Changing an antibody Fv against a bacteriocin immunity protein

The target is a bacteriocin immunity protein from Lactococcus.

Target sequence: MKKQNQKQFETELLEKINYLLSIDITPKESDALLLAKKQLETSTYLPRVISDLKMTLTPLAIKQTLTKEVSDFYRFINKSNSGNKNLGGGLISSWGPMF

Starting Fv, numbered sequentially along each chain: VH: QVQLQQPGAELVKPGASVKLSCKASGYTNTFYIINWVKQRPGQGLEWIGNVLMYYGIANYNEKFKNKATLTVDTSSSTAYMQLSSLTSDDSAFYYCVRFRFGGPSYWGQGTLVTVSA VL: EIVMTQAAPSVPVTPGESVSISCRSSKSVNYLEDITLLNWFLQRPGQSPQLLIYRVSLRHSGVPDRFSGSGSETAFTLRTSRVEAEDVGVYYCMQSLQPPPTFGSGTKLELK

Backbone model:
């Protein structure tokens, strides 16, 4: 039985995003997270949501301008992305948020 | 030093509205969030909502979305909460609060709202 | 929403005693593996609330080291050693992971 599926991961992702939007973060971080929130609530293709988040957050990570909490989140989505290849059917090892 | 200043008390009649203020000072960054919390004597605490000061974007507890309206005046670093259609259930202390690291780190002094005929 | 439960409404104490206050959440309040968003704050009579502990066990600036927090998953404890008169008031737990943030009902620490 699979312990993680796309629906469960999307729920956890949205929970983390809602937390981050409840604390002091920068305008660029807020814009990226608000977009991701809307995308998840309207059932956007998950790889697109992750790709859009990374497009905005990676330059900020390189410049070392991410808020601490968003930096932790950025590492979370990078780790989960390496294990999130086959929603609903993968036998590829789960490297993502389920540790 | 972060400070959140609130008026001490408001006396209002049932059915009226009241607008509570929370003036923020001591910030070096203009991008922050102000949370609002209700405390009734003997009945605990409830989160009303928050507002992102830079954009004026508000998020509400579903219980309060038809009671409270959260706004900002960015030029004066002041957050506002308007409470409408007041009843005795609205009599409470109302705090503005800034969260840091997920904790309620800075509290205003609170405004006691008393709804009395 | 996550329900926060403090079973004891009050705890009488003698100055110098150690005391523990318990809090339970209806579900896990973990943000990430090592980050749990459980907070403790104190409201002294006639005063605004004051944060004591955040992320289960971290003391807020200026909080005496006699206050400590512990717990995991859904069960949390605030402990204060050598209770002082200034420690009188109502202690609340709070989760800040899932909106709306929610609060325990409070535990009043009273001098005997």
């Amino acid at each position: 039985m699979k312990k993680q599926n796309q629906k469960q991961f999307e729920t956890e992702l949205l929970e983390k995003i809602n937390y981050l939007l409840s604390i002091d973060i920068t305008p660029k971080e807020s814009d990226a997270l608000l977009l991701a929130k809307k995308q998840l609530e309207t059932s956007t293709y998950l790889p697109r949501v992750i790709s859009d988040l990374k497009m905005t957050l990676t330059p900020l990570a390189i410049k070392q301008t991410l808020t601490k909490e968003v930096s932790d989140f950025y590492r979370f989505i990078n780790k989960s992305n390496s294990g999130n290849k086959n929603l609903g059917g993968g036998l590829i090892s789960s490297w993502g948020p389920m540790f | 030093q972060v400070q959140l200043q609130q008026p001490g008390a408001e006396l209002v009649k049932p059915g009226a509205s009241v607008k509570l203020s929370c003036k923020a000072s001591g910030y070096t960054n203009t991008f922050y969030i102000i949370n609002w919390v209700k405390q009734r004597p003997g009945q605990g605490l409830e989160w009303i909502g928050n507002v992102l000061m830079y954009y004026g974007i508000a998020n509400y507890n579903e219980k309060f979305k038809n009671k409270a309206t959260l706004t900002v005046d960015t030029s004066s670093s002041t957050a506002y909460m308007q409470l409408s259609s007041l009843t005795s259930d609205d009599s409470a202390f109302y705090y503005c609060v800034r969260f840091r690291f997920g904790g309620p780190s800075y509290w205003g002094q609170g405004t006691l709202v008393t709804v009395s005929a | 929403e996550i329900v926060m439960t403090q079973a004891a409404p009050s705890v009488p104490v003698t100055p110098g005693e150690s005391v523990s206050i318990s809090c339970r959440s209806s579900k896990s309040v973990n943000y990430l593996e090592d980050i749990t968003l459980l907070n403790w704050f104190l409201q002294r009579p006639g005063q605004s609330p004051q944060l004591l502990i955040y992320r289960v066990s971290l003391r807020h600036s200026g909080v005496p080291d006699r206050f400590s927090g512990s717990g995991s998953e859904t069960a949390f404890t605030l402990r204060t050693s050598r209770v002082e008169a200034e420690d009188v008031g109502v202690y609340y737990c709070m989760q800040s992971l899932q909106p709306p943030p929610t609060f325990g009902s409070g535990t009043k620490l009273e001098l005997k």

None of these binders has been made or tested, and all structures and binding effects are predictions.

Light-chain L32, in CDR-L1, packs against target K16, D72 and F76. Would the L32I variant be expected to bind better or worse than the starting design?

Result: Better, and it becomes the parent. Isoleucine keeps those contacts and adds target F73, although heavy-chain G102 loses a backbone hydrogen bond to target Y19. Branching nearer the backbone probably fits this aromatic patch more snugly.

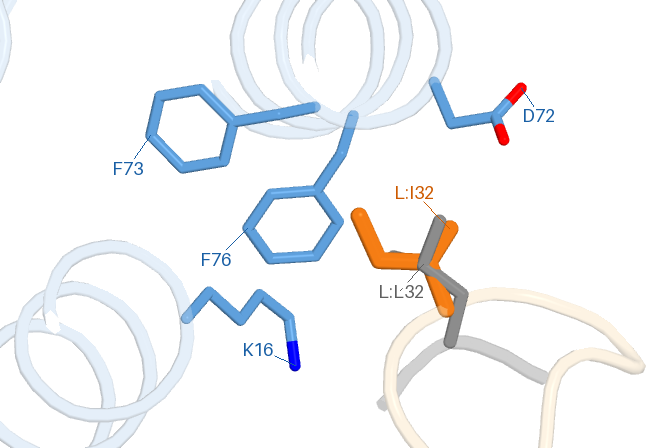
Light-chain L32I beside target K16, D72, F73 and F76, with the old side chain gray, the new one orange and target residues blue. Only one of the repeated predictions is pictured each time, with dashes for its possible hydrogen bonds; the text counts only contacts that most of the models share.

Light-chain L97, in CDR-L3, rests on target E15. Would L97I be a predicted gain or loss for binding?

Result: A loss. The variant cannot be placed reliably on the target. Isoleucine's early branch may fit poorly here, but no contacts are available to confirm that.

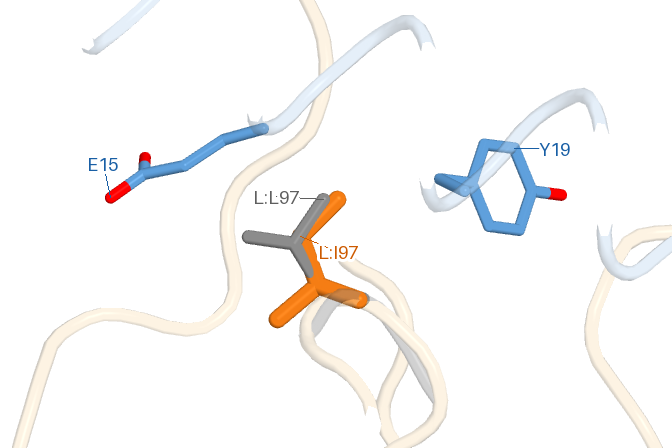
Light-chain L97I with target E15 and Y19.

Light-chain L37, in CDR-L1, lies against target Y19. Does L37F make the Fv a weaker binder in the prediction?

Result: Yes, much weaker, with no dependable binding pose. The space beside Y19 may be too tight for a phenyl ring.

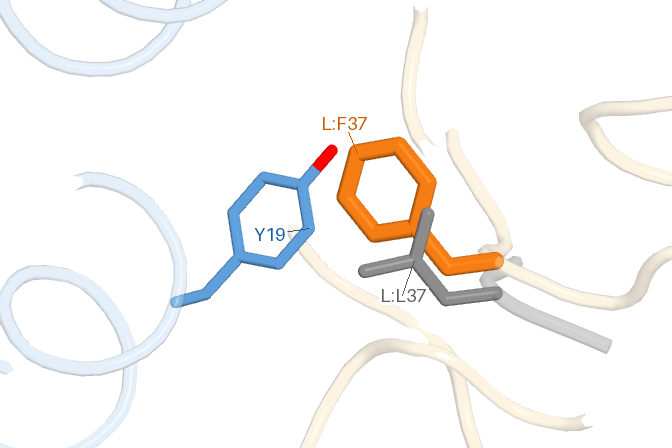
Light-chain L37F with target Y19.

Heavy-chain F99, in CDR-H3, only grazes target D24. Is F99L predicted to give a stronger binder, a weaker binder or no change?

Result: A stronger binder, and the new parent. Leucine makes no lasting target contact, but heavy-chain R100 gains packing and a salt bridge with target D24, and heavy-chain I57 reaches target L34. Packing on target I25 and L20 is lost. The benefit seems indirect, perhaps because a smaller side chain lets the loop settle differently.

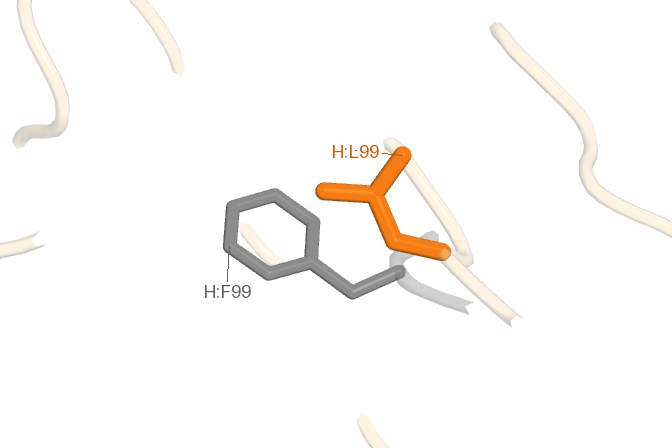
Heavy-chain F99L, with no target residue near enough to draw.

Heavy-chain L52, in CDR-H2, brushes target L21. Light-chain Y31, in CDR-L1, packs on target K16 and Y19 and hydrogen-bonds to K16 and the backbone of E69, while light-chain I32 contacts target K16, D72, F73 and F76. Is heavy-chain L52F + light-chain Y31L + light-chain I32E expected to weaken the interaction?

Result: Yes, greatly, and no credible pose emerges. Placing glutamate beside acidic D72 and the phenylalanines looks costly, as does removing the tyrosine ring, but the changes cannot be judged separately.

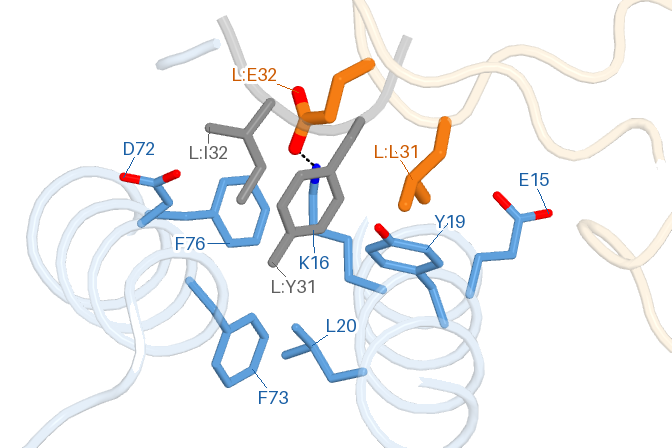
Light-chain Y31L + I32E with target K16, Y19, D72, F73 and F76.

Light-chain Y31 lays its ring on target K16 and Y19 and hydrogen-bonds to the backbone of target E69. Would Y31F be expected to bind better or worse than the parent?

Result: Neither; about the same, so the parent stays. Phenylalanine loses the E69 bond, keeps the packing and its backbone hydrogen bond to K16, and adds target L20. The ring appears to matter more than the hydroxyl.

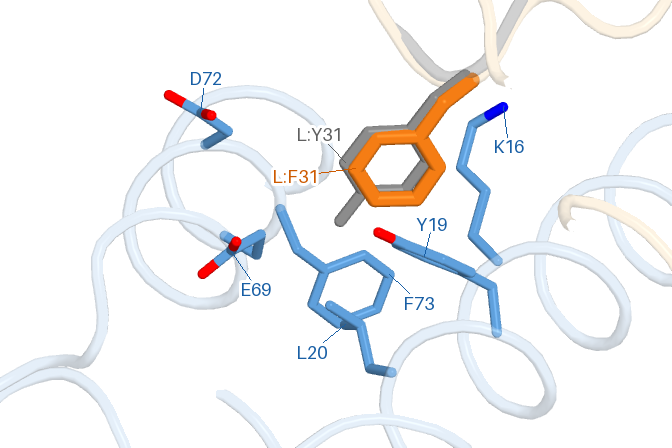
Light-chain Y31F with target K16, Y19, L20 and E69.

In CDR-H2, heavy-chain Y54 packs on target P27 and heavy-chain I57 on target L34. Light-chain Y31 engages target K16, Y19 and E69. Would heavy-chain Y54R + heavy-chain I57V + light-chain Y31P be a predicted gain or loss?

Result: A large loss, with no reliable placement. Proline removes a ring and constrains the backbone, while the other changes may reduce nonpolar packing. Any of them could be responsible.

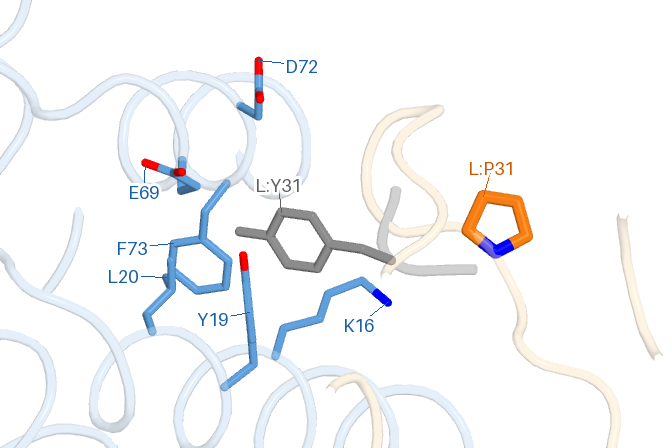
Light-chain Y31P, overlaid on the parent's pose, with target K16, Y19, L20 and E69.

Heavy-chain Y54 touches target P27. Heavy-chain Y55 packs on target S30 and L34 and hydrogen-bonds to D31 and the P27 backbone, and heavy-chain R100 forms a salt bridge with target D24. Does heavy-chain Y54M + Y55H + R100E make a weaker binder in the prediction?

Result: Yes, far weaker, and the pose is uncertain. Repulsion between the new glutamate and D24 is plausible, though replacing the tyrosines may also contribute.

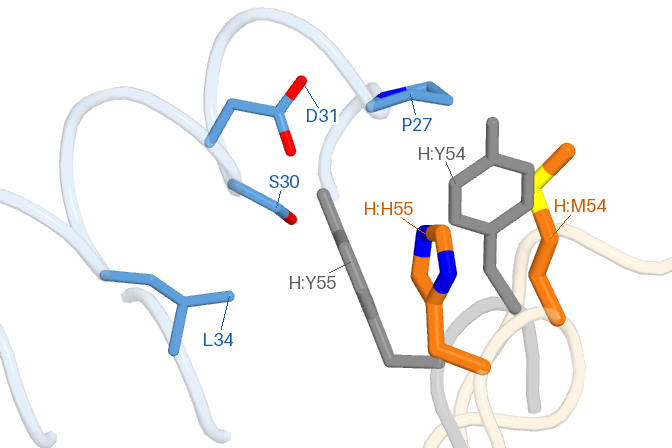
Heavy-chain Y54M + Y55H, overlaid on the parent's pose, with target P27, S30, D31 and L34.

Heavy-chain F101, in CDR-H3, has no consistent contact with the target. Where does the prediction put F101P: stronger binder, weaker binder or no change?

Result: A much weaker binder. Proline does touch target I23 and E69, and heavy-chain F31 gains target I25, T26 and S30, while heavy-chain I57 and R100 lose packing on target L34 and D24. These contacts do not explain so large a drop; proline may strain the loop.

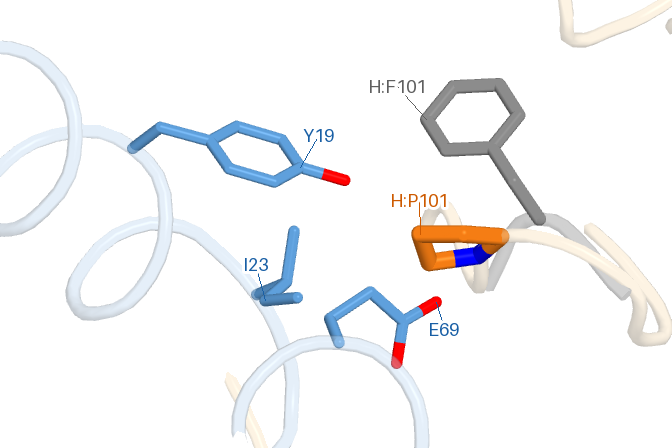
Heavy-chain F101P with target Y19, I23 and E69.

Heavy-chain Y55 packs on target S30 and L34 and hydrogen-bonds to D31 and the P27 backbone. Is Y55K expected to weaken the interaction?

Result: No, it is essentially unaffected, and the parent is kept. Lysine trades those contacts for a salt bridge with D31, which probably offsets what is lost.

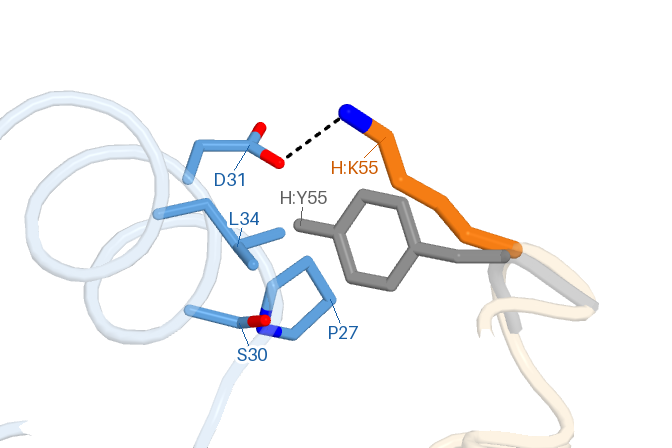
Heavy-chain Y55K with target P27, S30, D31 and L34.

In the current parent, light-chain L97 makes only glancing contact with target E15 and Y19. Would L97Y be expected to bind better or worse?

Result: Better, and the change is carried forward. Tyrosine hydrogen-bonds to E15 and packs on target E15, K16 and Y19. Light-chain Y31 regains target L20, while heavy-chain R100 loses packing on target D24. A broad ring probably covers helix surface that leucine hardly reaches.

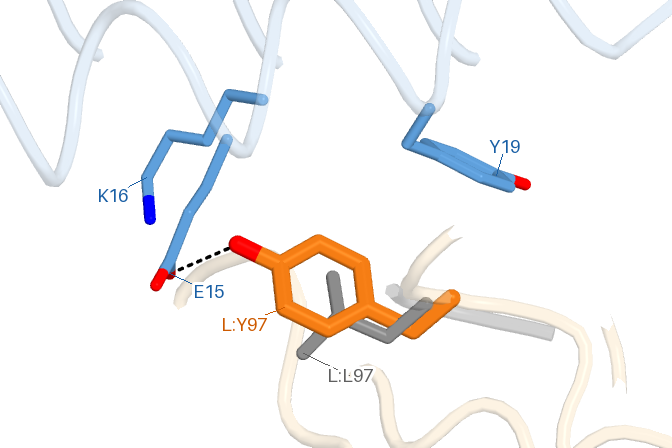
Light-chain L97Y with target E15, K16 and Y19.

Light-chain Y97 now lies across target E15, K16 and Y19, with a hydrogen bond to E15. Would Y97K be a predicted gain or loss?

Result: A large loss, leaving no trustworthy pose. Lysine could in principle pair with E15, but it lacks the flat packing face and may be repelled by K16.

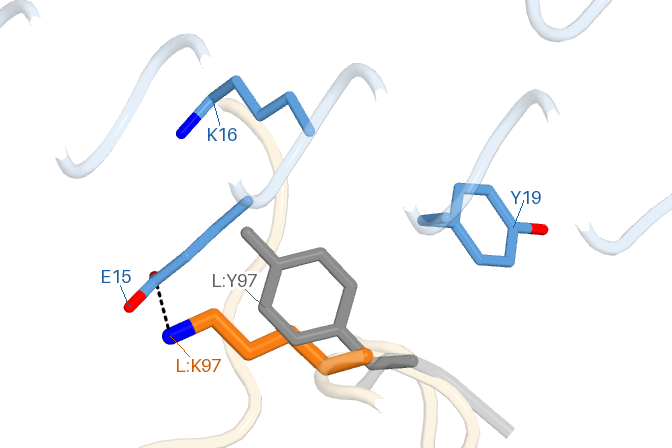
Light-chain Y97K with target E15, K16 and Y19.

Heavy-chain Y54 contacts target P27, light-chain Y31 contacts target K16, Y19, L20 and E69, and light-chain L37 contacts target Y19. Does heavy-chain Y54W + light-chain Y31H + light-chain L37V make a weaker binder in the prediction?

Result: Yes, much weaker, with no settled pose. The light-chain changes both shrink side chains around Y19 and may loosen its packing, but the bulkier tryptophan could also be the cause.

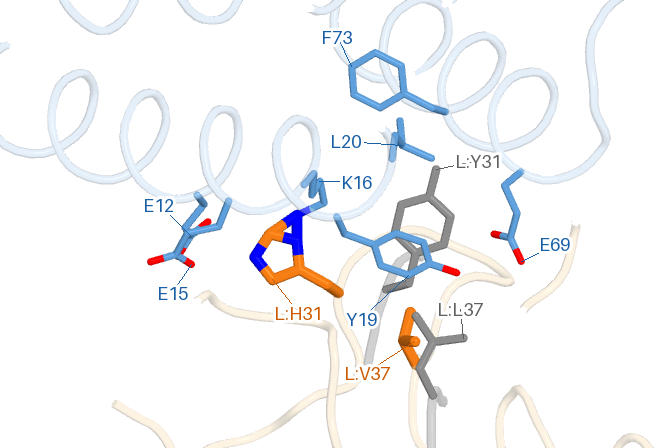
Light-chain Y31H + L37V with target K16, Y19, L20 and E69.

Heavy-chain I33, in CDR-H1, packs on target S22 and I23 and makes a backbone hydrogen bond to D24. Light-chain L37 rests on target Y19, and light-chain S96, in CDR-L3, skims target Y19 and S22. Is heavy-chain I33A + light-chain L37F + light-chain S96F predicted to be stronger, weaker or unchanged?

Result: Far weaker, and it cannot be positioned with confidence. L37F is very damaging alone in an earlier parent, so it may be enough here. Alanine could also leave a gap, and the second phenylalanine could add crowding.

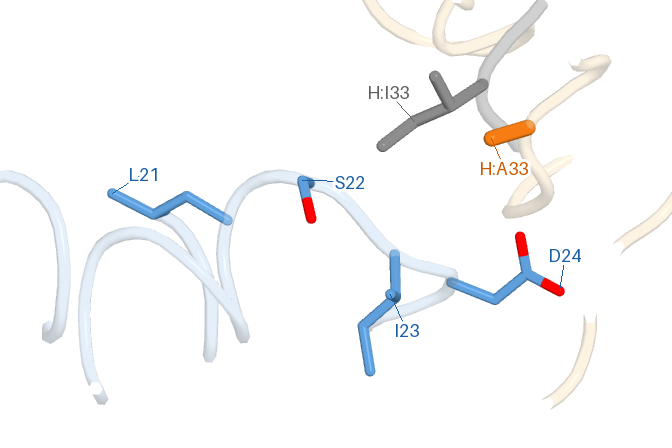
Heavy-chain I33A with target L21, S22, I23 and D24.

Light-chain Y31 packs on target K16, Y19 and L20 and hydrogen-bonds to K16 and the E69 backbone. Is Y31W expected to weaken the interaction?

Result: Yes, sharply. Tryptophan loses the E69 bond but extends its packing to target E69, D72 and F73, and light-chain E33 and I35 gain target K79 and D72. Meanwhile light-chain I32 loses target D72 and light-chain Y97 loses target Y19. The larger ring may displace its neighbors, so wider contact need not mean a better fit.

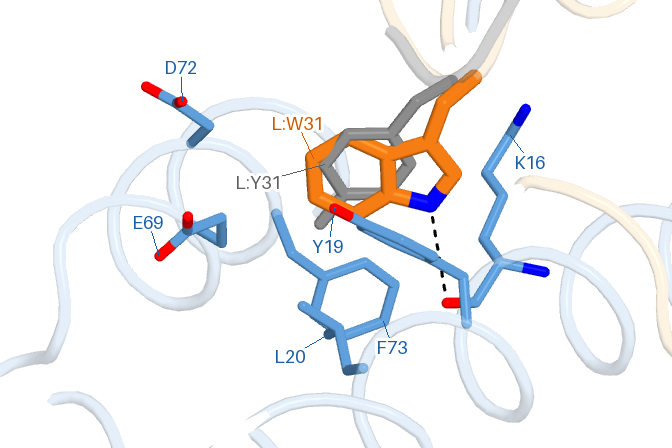
Light-chain Y31W with target K16, Y19, L20, E69, D72 and F73.

Light-chain Y97 covers target E15, K16 and Y19 and hydrogen-bonds to E15. Would Y97W be expected to bind better or worse than the parent?

Result: Neither; about the same, and tyrosine stays. Tryptophan packs on the same residues without the hydrogen bond. Light-chain Q98 gains packing and a hydrogen bond at target E15, while light-chain I32 loses target F73. Either aromatic side chain seems to serve.

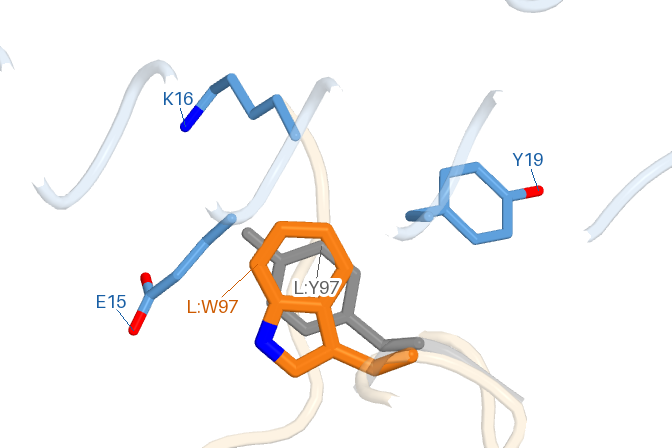
Light-chain Y97W with target E15, K16 and Y19.

Heavy-chain F31, in CDR-H1, packs on target P27. Heavy-chain I33 holds target S22, I23 and D24, and heavy-chain L52 scarcely reaches target L21. Would heavy-chain F31Y + I33L + L52R be a predicted gain or loss?

Result: A gain, and all three changes are kept. Heavy-chain Y31 and L33 preserve the earlier contacts, while R52 hydrogen-bonds to the backbone of target L21 and I23. Heavy-chain Y55 loses target P27 and S30, and light-chain Y31 loses target L20. Arginine suits the carbonyls exposed at the end of a helix, but no variant isolates its contribution.

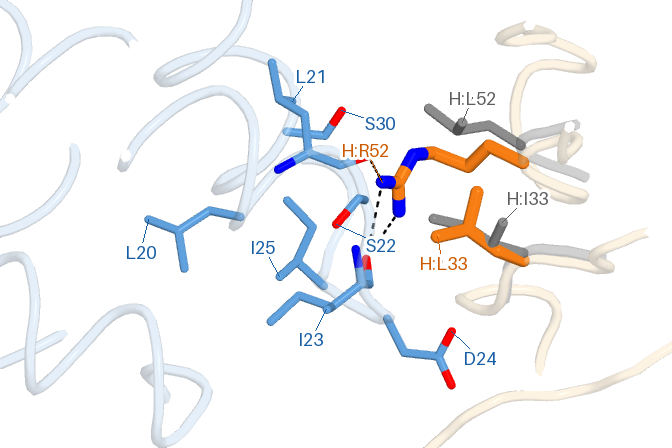
Heavy-chain I33L + L52R with target L21, S22, I23 and D24.

Light-chain Y31 still packs on target K16 and Y19 and hydrogen-bonds to K16 and the E69 backbone. Does Y31I make a weaker binder in the prediction?

Result: Yes, far weaker. Isoleucine retains the K16 and Y19 contacts but not the E69 bond, and light-chain I32 and Y97 lose target F76 and Y19, respectively. Since phenylalanine manages without that bond, the missing ring is the likelier cause.

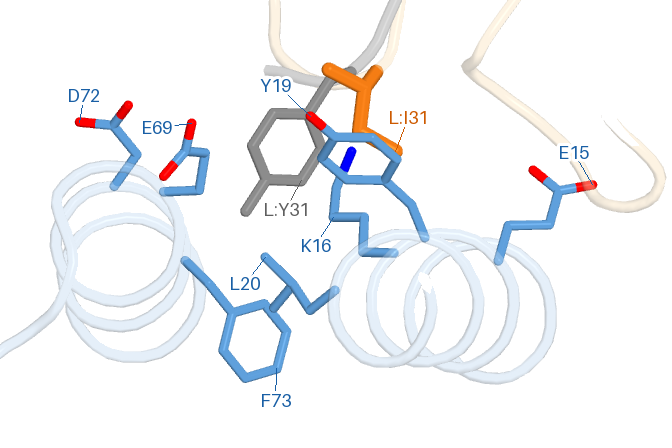
Light-chain Y31I with target K16, Y19, L20 and E69.

The best design carries light-chain L32I + L97Y and heavy-chain F31Y + I33L + L52R + F99L. It has a confidently modelled interface and is predicted to bind far better than the starting Fv.

Final sequence: VH: QVQLQQPGAELVKPGASVKLSCKASGYTNTYYLINWVKQRPGQGLEWIGNVRMYYGIANYNEKFKNKATLTVDTSSSTAYMQLSSLTSDDSAFYYCVRLRFGGPSYWGQGTLVTVSA VL: EIVMTQAAPSVPVTPGESVSISCRSSKSVNYIEDITLLNWFLQRPGQSPQLLIYRVSLRHSGVPDRFSGSGSETAFTLRTSRVEAEDVGVYYCMQSYQPPPTFGSGTKLELK

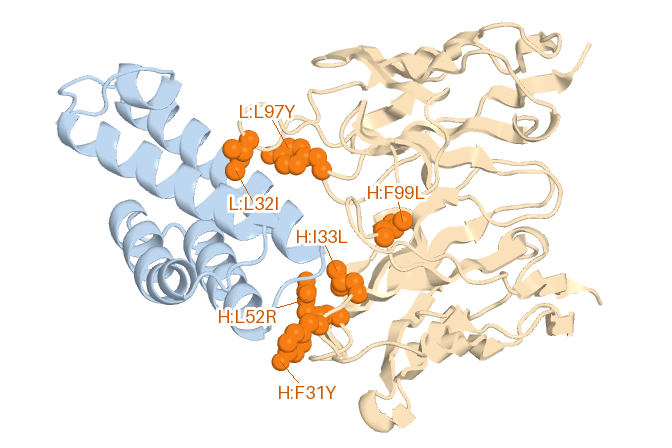
The final complex, with the target pale blue, the binder pale orange and side chains that differ from the start shown as orange spheres.

Around target E15, K16 and Y19, the predictions favor close-fitting light-chain packing: tyrosine or phenylalanine at 31, tyrosine or tryptophan at 97, and leucine at 37. Isoleucine at light-chain 32 suits the patch at target F73 and F76, and light-chain Q98 and P99 add contacts with target E15 and N18.

From target L21 to D31, the predictions favor a heavy chain that mixes packing with hydrogen-bond donors and positive charge. Heavy-chain L33 lies on target S22 and I23, R52 bonds to the nearby backbone, R98 pairs with target D24, and aromatic rings at 31 and 54 meet target P27, though none of these positions is varied alone. Either tyrosine or lysine at heavy-chain 55 can engage target D31, and leucine is preferred to phenylalanine at heavy-chain 99.

The predictions argue against tryptophan or isoleucine at light-chain 31, phenylalanine at light-chain 37, isoleucine or lysine at light-chain 97, and proline at heavy-chain 101. Glutamate facing target D24 or D72 is also suspect, although it appears only alongside other changes.